What Makes a Better Minibinder for a Paucilactobacillus Hydrocarbon Binding Protein

The target is a hydrocarbon binding protein from Paucilactobacillus.

Target sequence: MTQSLYDQMIHSNTGLGQMMLRDVLLPSILGTEADGILYWAGKDIARQFPVDSDDKLISLFHQLSLGTLSLIKKNSKQQVWELAGDEIIDRSKLSHATFNFEAGLIAQQIEFQTNMVTEASVEVEKKKIIQITVYHDSSNQVTDETPINFIQLSE

Starting binder: SREEKKALARRLLREAFGDPAKLRAVLDRMSRELGFDGKEIYILAANVYFKSPKEMILVRRWLRSQ

Here is the predicted structure of the unmutated complex.
């Protein structure tokens, strides 16, 4: 089911249309709760399209046109990721653009891979770069959840 | 009204920043008195604590203990 949905979406081209929906329509509909809803929605999308490695997370971001994701720092307490590229440059010109969806998506994917409760924050480091920091709760293992059916990415 | 309950919840969450015991009491109240479910509590907390992953971890601990 989830893999079939992924296969359909990988063939879509949603450049300007994606920005219209993501940065204009969604904030208009969601209102003042948008930041929290989008963070939760990022985690919900990760539950539908889980990937089992950092490399696949980077590939997924490229395939979804969310930007170029790279790992900067990783230790037992936190990971620091950077999100950059033309998608970020273009969206950062919009006054209402936020990246809470990406933060939630990253946090939940990393939670699947580490089995630790994971939460994230977003900072804009420069106009062209978004920094996403995730924090782990190593004392709170996620071992009682349904087995994860990780998806396979296409080229 | 529901919007009034959400506004109260956001105010209580802001007041509990940095205070784990007060945060636990606020989360309990949001569930038991204001009638929010776990998803609603998570979203409301995320709206307040979007730059504060440590507080969001405490919210997750509370949610998992329910």
């Amino acid at each position: 089911m989830t893999q079939s949905l992924y296969d359909q979406m990988i063939h879509s081209n949603t450049g300007l249309g994606q920005m219209m929906l993501r940065d204009v329509l969604l904030p208009s509909i969601l209102g003042t709760e948008a930041d929290g809803i989008l963070y939760w929605a990022g985690k919900d999308i990760a539950r539908q399209f889980p990937v089992d490695s950092d490399d696949k997370l980077i590939s997924l971001f490229h395939q979804l046109s969310l930007g170029t994701l790279s790992l900067i720092k990783k230790n037992s307490k936190q990971q620091v990721w950077e999100l950059a590229g033309d998608e970020i440059i273009d969206r950062s010109k919009l006054s209402h653009a936020t990246f809470n969806f990406e933060a939630g998506l990253i946090a939940q994917q990393i939670e699947f891979q580490t089995n630790m409760v994971t939460e994230a924050s977003v900072e804009v480091e420069k106009k062209k770069i978004i920094q996403i920091t995730v924090y782990h709760d190593s004392s709170n293992q996620v071992t009682d959840e349904t087995p994860i059916n990780f998806i396979q990415l296409s080229e | 009204s529901r919007e009034e309950k959400k506004a109260l919840a956001r105010r209580l969450l802001r007041e509990a920043f940095g205070d784990p015991a007060k945060l636990r009491a606020v989360l309990d109240r949001m569930s038991r008195e204001l009638g929010f479910d776990g998803k609603e509590i998570y979203i409301l907390a995320a709206n307040v604590y979007f730059k504060s992953p440590k507080e969001m971890i405490l919210v997750r601990r509370w949610l998992r203990s329910q």

All structures and binding outcomes here are predictions from computed models of the complex, not measurements.

1. How does M56K affect the predicted favourability of binding? Prediction: it is essentially unaffected. M56, in the binder's fourth helix, rests against target E119. Lysine keeps that contact, reaches target Y39 and hydrogen bonds to the backbone of target A120. The extra contacts bring no clear benefit, and the starting design remains the template.

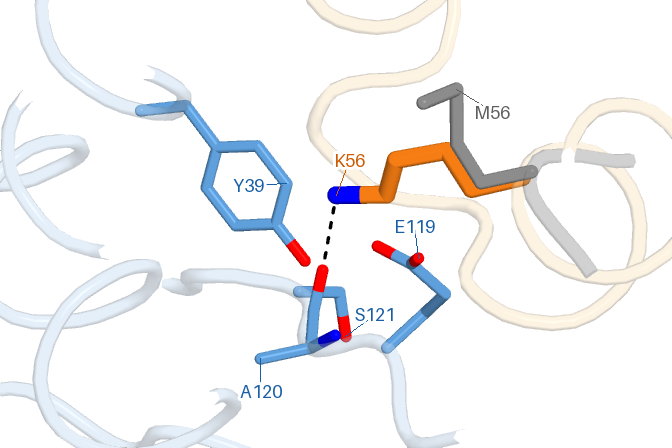
M56K near target Y39, E119, A120 and S121, with the old side chain gray, the new one orange and target residues blue. Here and below, any dashes link polar atoms that lie close in one sampled model; the text counts only contacts that most of the models share.

2. How is Y42V/R60L expected to bind relative to the template? Prediction: likely far worse. Y42, in the binder's third helix, lies against target Y39 and W40 and hydrogen bonds to K43 and E119. R60, in the fourth, forms salt bridges with target E111 and E119. The variant cannot be placed reliably on the target. Small aliphatic side chains plausibly replace neither the ring nor the charge, though their separate costs are unknown. The template stands.

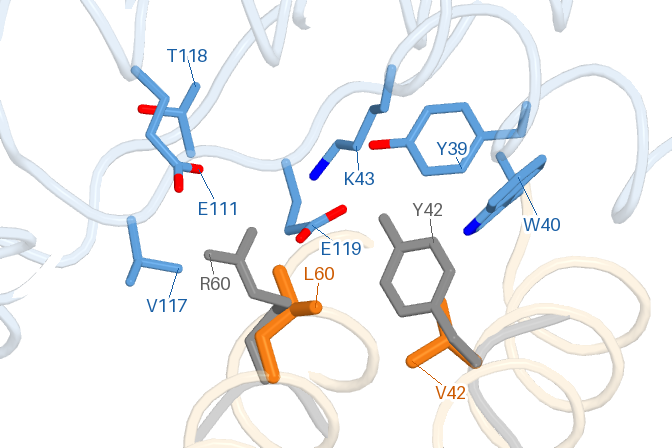
Y42V/R60L laid onto the earlier design's pose, with target Y39, W40, K43, E111 and E119.

3. Would I57N be a step backward for this binder? Prediction: yes, modelled binding worsens. I57, in the fourth helix, sits against target E119, Y135 and D137. Asparagine keeps the two acidic neighbours but loses Y135, suggesting that this position needs a nonpolar side chain that reaches the ring. I57 stays.

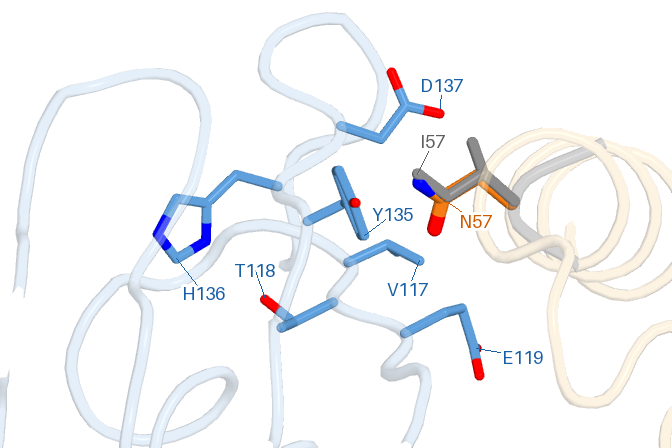
I57N beside target E119, Y135 and D137.

4. Should I prioritize Y42W/R60Q when choosing which binders to make? Prediction: no, expected binding falls sharply. The model finds no trustworthy arrangement for the complex. Tryptophan may be too bulky for the space beside target Y39 and W40, and neutral glutamine cannot form salt bridges with target E111 and E119. Either could be responsible, and neither is kept.

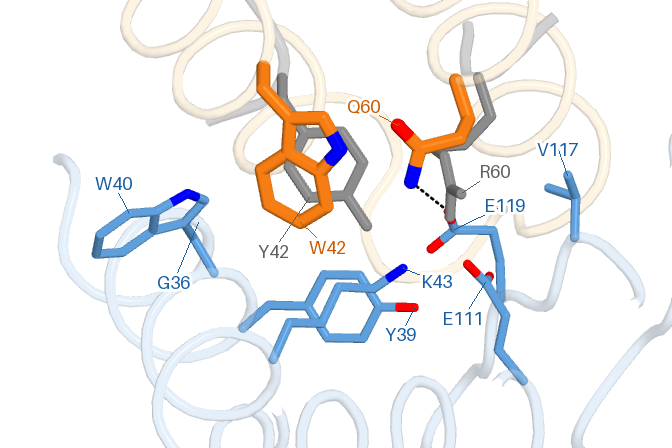
Y42W/R60Q among target Y39, W40, K43, E111 and E119.

5. Weaker or stronger: the binder with K39W/M56H? Prediction: much weaker. At position 39, in the third helix, tryptophan leans on target W40 as lysine does. Histidine at 56 keeps target E119 and adds Y39. Nearby, however, binder Y42 loses its packing with target K43 and E119, and binder R60 its packing with E119. One or both new rings may be disturbing the centre of the interface. The template is unchanged.

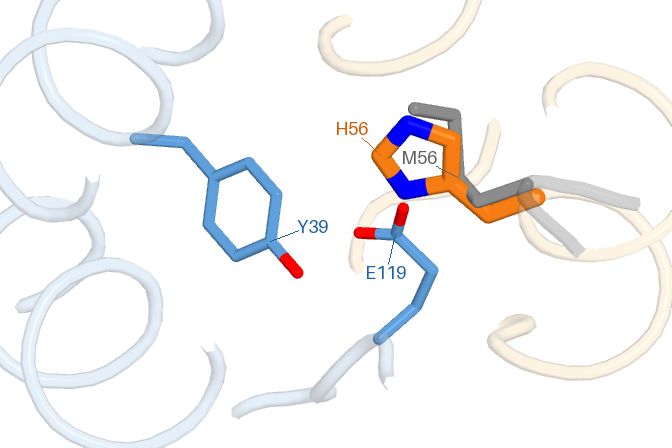
M56H next to target Y39 and E119.

6. Would K6M/R61Q count as an affinity-maturing change? Prediction: no, it erodes computed affinity. Methionine at 6, in the first helix, still touches target E33 but gives up lysine's salt bridge, which binder R10 takes over. R61, in the fourth helix, trades a salt bridge to target D137 and a hydrogen bond to S139 for glutamine's hydrogen bond to D137. Removing positive charges beside acidic residues is the likely problem, and both substitutions are dropped.

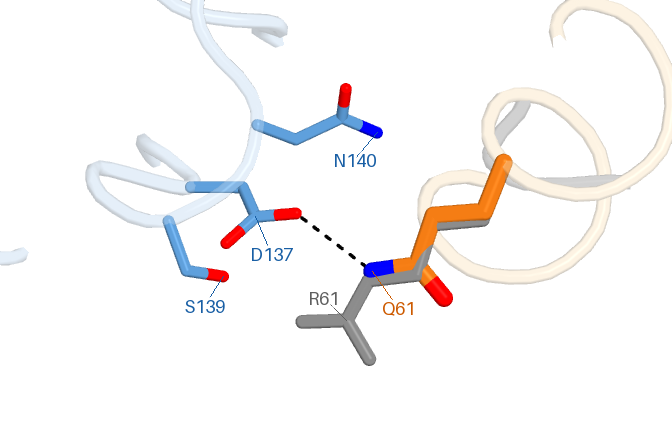
R61Q by target D137, S139 and N140.

7. What does K39R/A46G do to the predicted favourability of binding? Prediction: it goes down. Arginine preserves the contact with target W40. A46, in the third helix, fits against target G36, which a glycine in its place hardly reaches. Losing the methyl group may loosen both that fit and the helix, but this pair alone cannot assign the blame. The template holds.

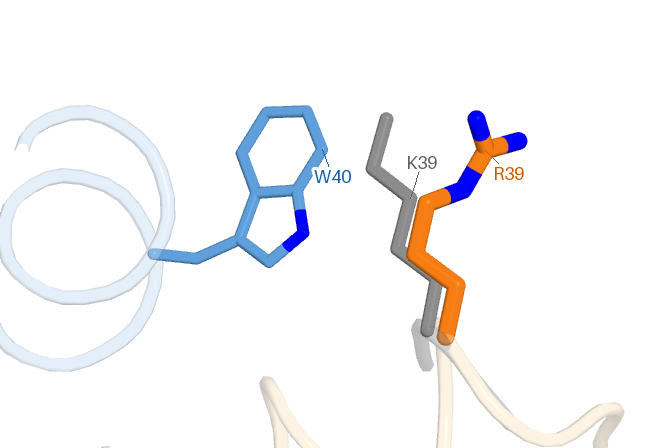
K39R alongside target W40.

8. What is the expected binding of Y42F relative to the template? Prediction: likely improved. Phenylalanine still nestles against target Y39, W40 and K43, while giving up both of tyrosine's hydrogen bonds and its contact with E119. The ring appears to be what matters, and the hydroxyl may cost more to strip of water than its bonds repay. Y42F becomes the template.

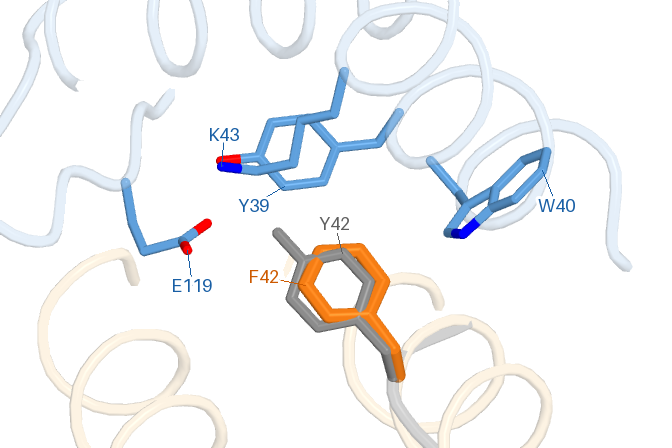
Y42F amid target Y39, W40, K43 and E119.

9. Would K51D/E55Q set this binder back? Prediction: no, it is a step forward in modelled binding. K51, in the loop between the third and fourth helices, only grazes target S121 and V122, and aspartate grazes just S121. Position 55, in the fourth helix, has no lasting target contact before or after. The contacts do not explain the gain, and both substitutions join the template.

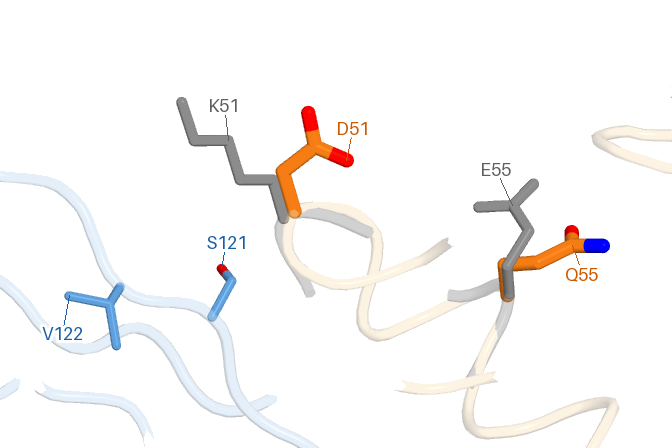
K51D/E55Q with target S121 and V122.

10. Does I43M/L44P deserve priority among binders to make? Prediction: no, expected binding drops steeply. I43, in the third helix, fits against target G36, I37 and W40, while L44 only brushes target E33. No dependable binding geometry emerges for the variant. Proline lacks the backbone hydrogen a helix needs and may distort this one, although methionine could also fit poorly. Neither is carried forward.

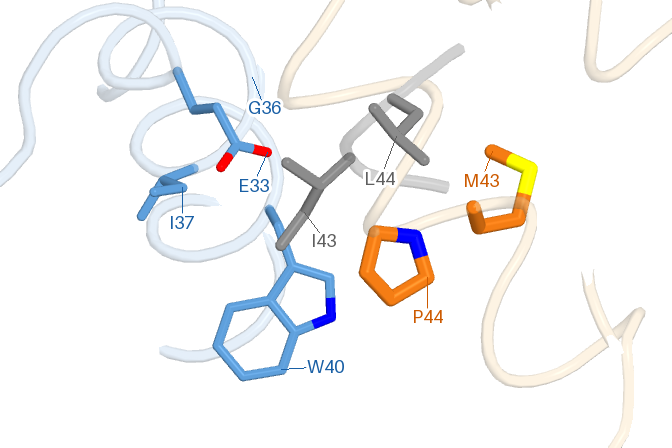
I43M/L44P laid onto the earlier design's pose, with target E33, G36, I37 and W40.

11. Is the binder with F50P predicted to be weaker or stronger? Prediction: stronger. Both residues merely skim target A120 and S121, so the contacts offer no explanation. Position 50 lies in the loop before the fourth helix, where proline's restricted backbone might help hold a shape suited to binding. F50P enters the template.

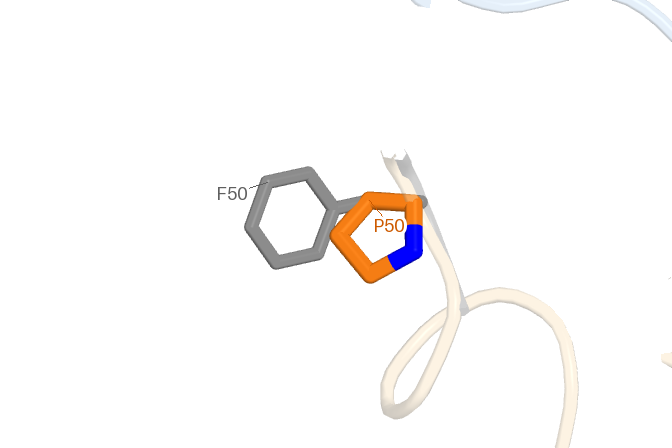
Close-up of F50P, with no target residue near enough to be drawn.

12. Would R60W/R64K mature affinity? Prediction: no, computed affinity erodes badly. In this template, R60 forms salt bridges with target E111, E119 and E145. Tryptophan lies against target W40, V117 and E119 and hydrogen bonds to E111, but makes no salt bridge. R64, near the end of the fourth helix, engages target D144, V142 and the Q141 backbone, all of which lysine abandons to pair with E111. The new contacts seem a poor trade for the arginines' polar network, so both arginines stay.

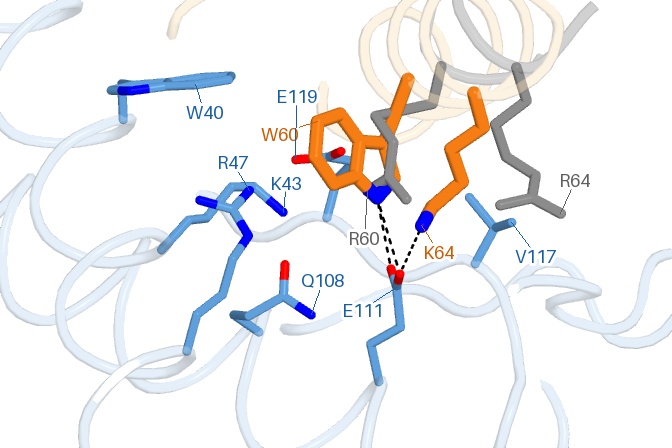
R60W/R64K near target W40, K43, E111, V117 and E119.

13. How does the predicted favourability of binding respond to P50V/I57V? Prediction: it goes down. Valine at loop position 50 makes only glancing contact, with target N100 and S121. Valine at 57 keeps target E119 and D137 but loses Y135, as asparagine does in design 3. That shared loss points to reach at 57, though removing the helpful proline may contribute too. The template is retained.

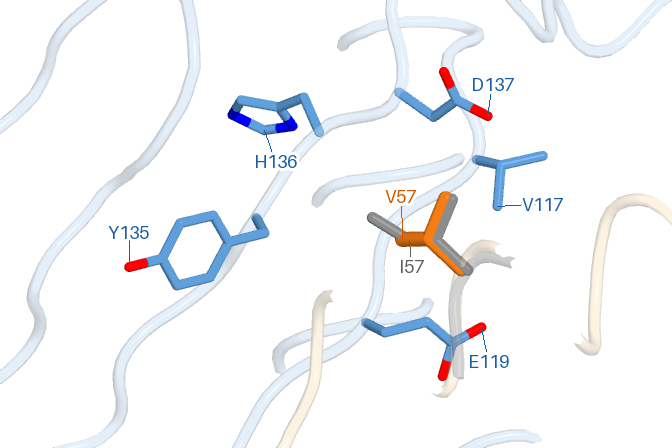
I57V beside target E119, Y135 and D137.

14. How should I43T bind compared with the template? Prediction: likely less well. Threonine touches the same target residues, G36, I37 and W40, but it is smaller and brings a hydroxyl to a nonpolar patch, which probably suits isoleucine better. Binder E3 also comes close to the like-charged target E33. I43 stays.

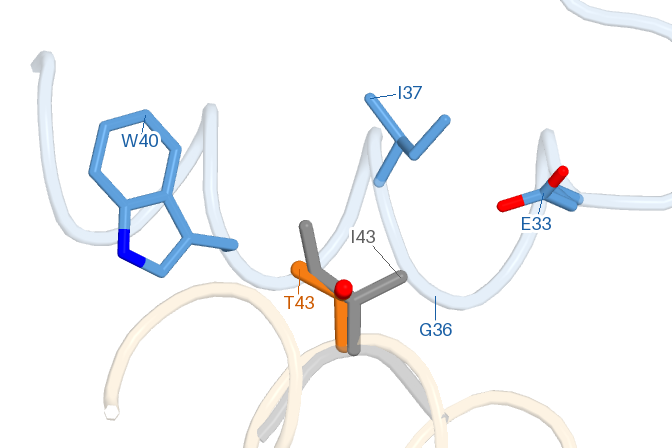
I43T with target E33, G36, I37 and W40.

15. Would K39R be a step backward? Prediction: no, modelled binding more or less stands still. Both long, positive side chains lie against target W40. This makes A46G the likelier cause of the decline in design 7, although the template has changed since then. The template keeps K39.

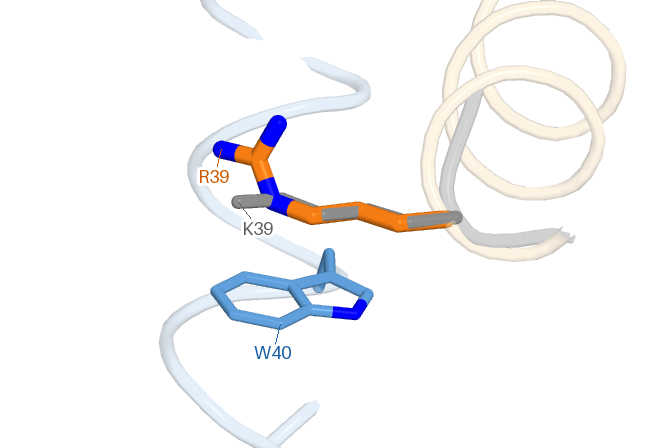
K39R next to target W40.

16. Should R60L/R61E go to the front of the queue for making? Prediction: no, expected binding falls a long way. The complex has no convincing modelled arrangement. Leucine cannot pair with target E111, E119 or E145, and glutamate would put a negative charge where R61 pairs with target D137. Lost attraction and added repulsion could both play a part, and the template is left as it is.

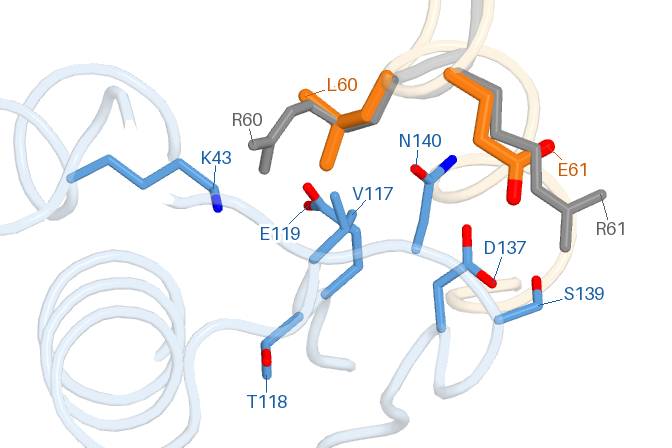
R60L/R61E laid onto the earlier design's pose, with target K43, V117, E119, D137 and S139.

17. Weaker or stronger in the model: the binder with F42M? Prediction: weaker. Phenylalanine sits firmly against target Y39, W40 and K43, whereas methionine only brushes W40, K43 and E119. Binder A46 picks up a contact with target Y39, apparently without making up the difference. This site seems to want a flat ring as well as nonpolar character, so F42 stays.

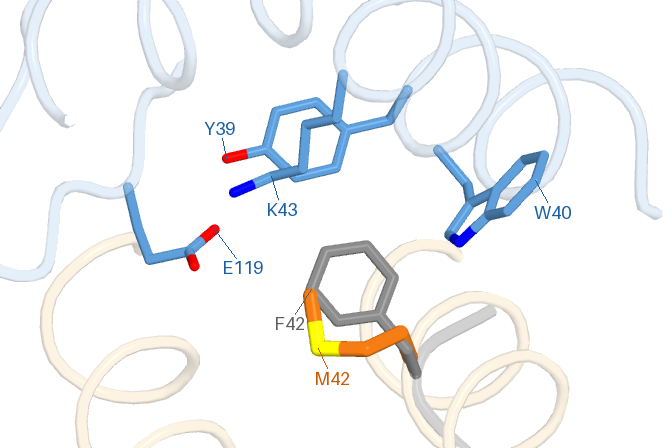
F42M among target Y39, W40, K43 and E119.

The best design overall is the template from design 11, carrying Y42F/F50P/K51D/E55Q. It is predicted to bind far better than the starting binder, and its interface is modelled with confidence.

Final binder: SREEKKALARRLLREAFGDPAKLRAVLDRMSRELGFDGKEIFILAANVYPDSPKQMILVRRWLRSQ

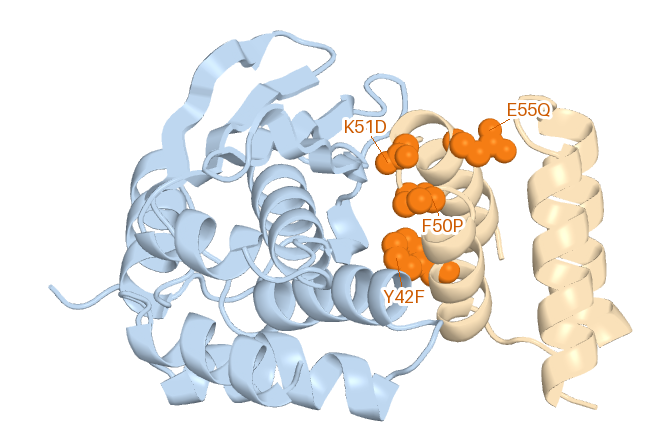
The whole final complex, with the target pale blue, the binder pale orange and side chains that differ from the start as orange spheres.

So what does this target want? Against its helix bearing G36, I37, Y39 and W40, the predictions favor nonpolar packing from the binder's third helix: phenylalanine at 42, isoleucine at 43 and probably alanine at 46. Lysine and arginine serve about equally at 39. Binder K6 and N47 engage target E33, through a salt bridge and a backbone hydrogen bond respectively.

On the binder's fourth helix, the predictions favor isoleucine at 57, joining P53 and K54 against target Y135, and accept methionine or lysine at 56. They also favor keeping R60 for target E111, E119 and E145, R61 for D137, and R64 for D144. Every design replacing one of these arginines fares worse, though each also carries a second substitution. At the edge of the interface, P50 and the D51/Q55 pair help with almost no target contact.

The predictions argue against removing or reversing positive charge opposite the target's acidic residues, placing smaller or polar side chains at 43 and 57, and giving up the ring at 42. More tentatively, they disfavor proline within the third helix and new rings at 39 and 56 together.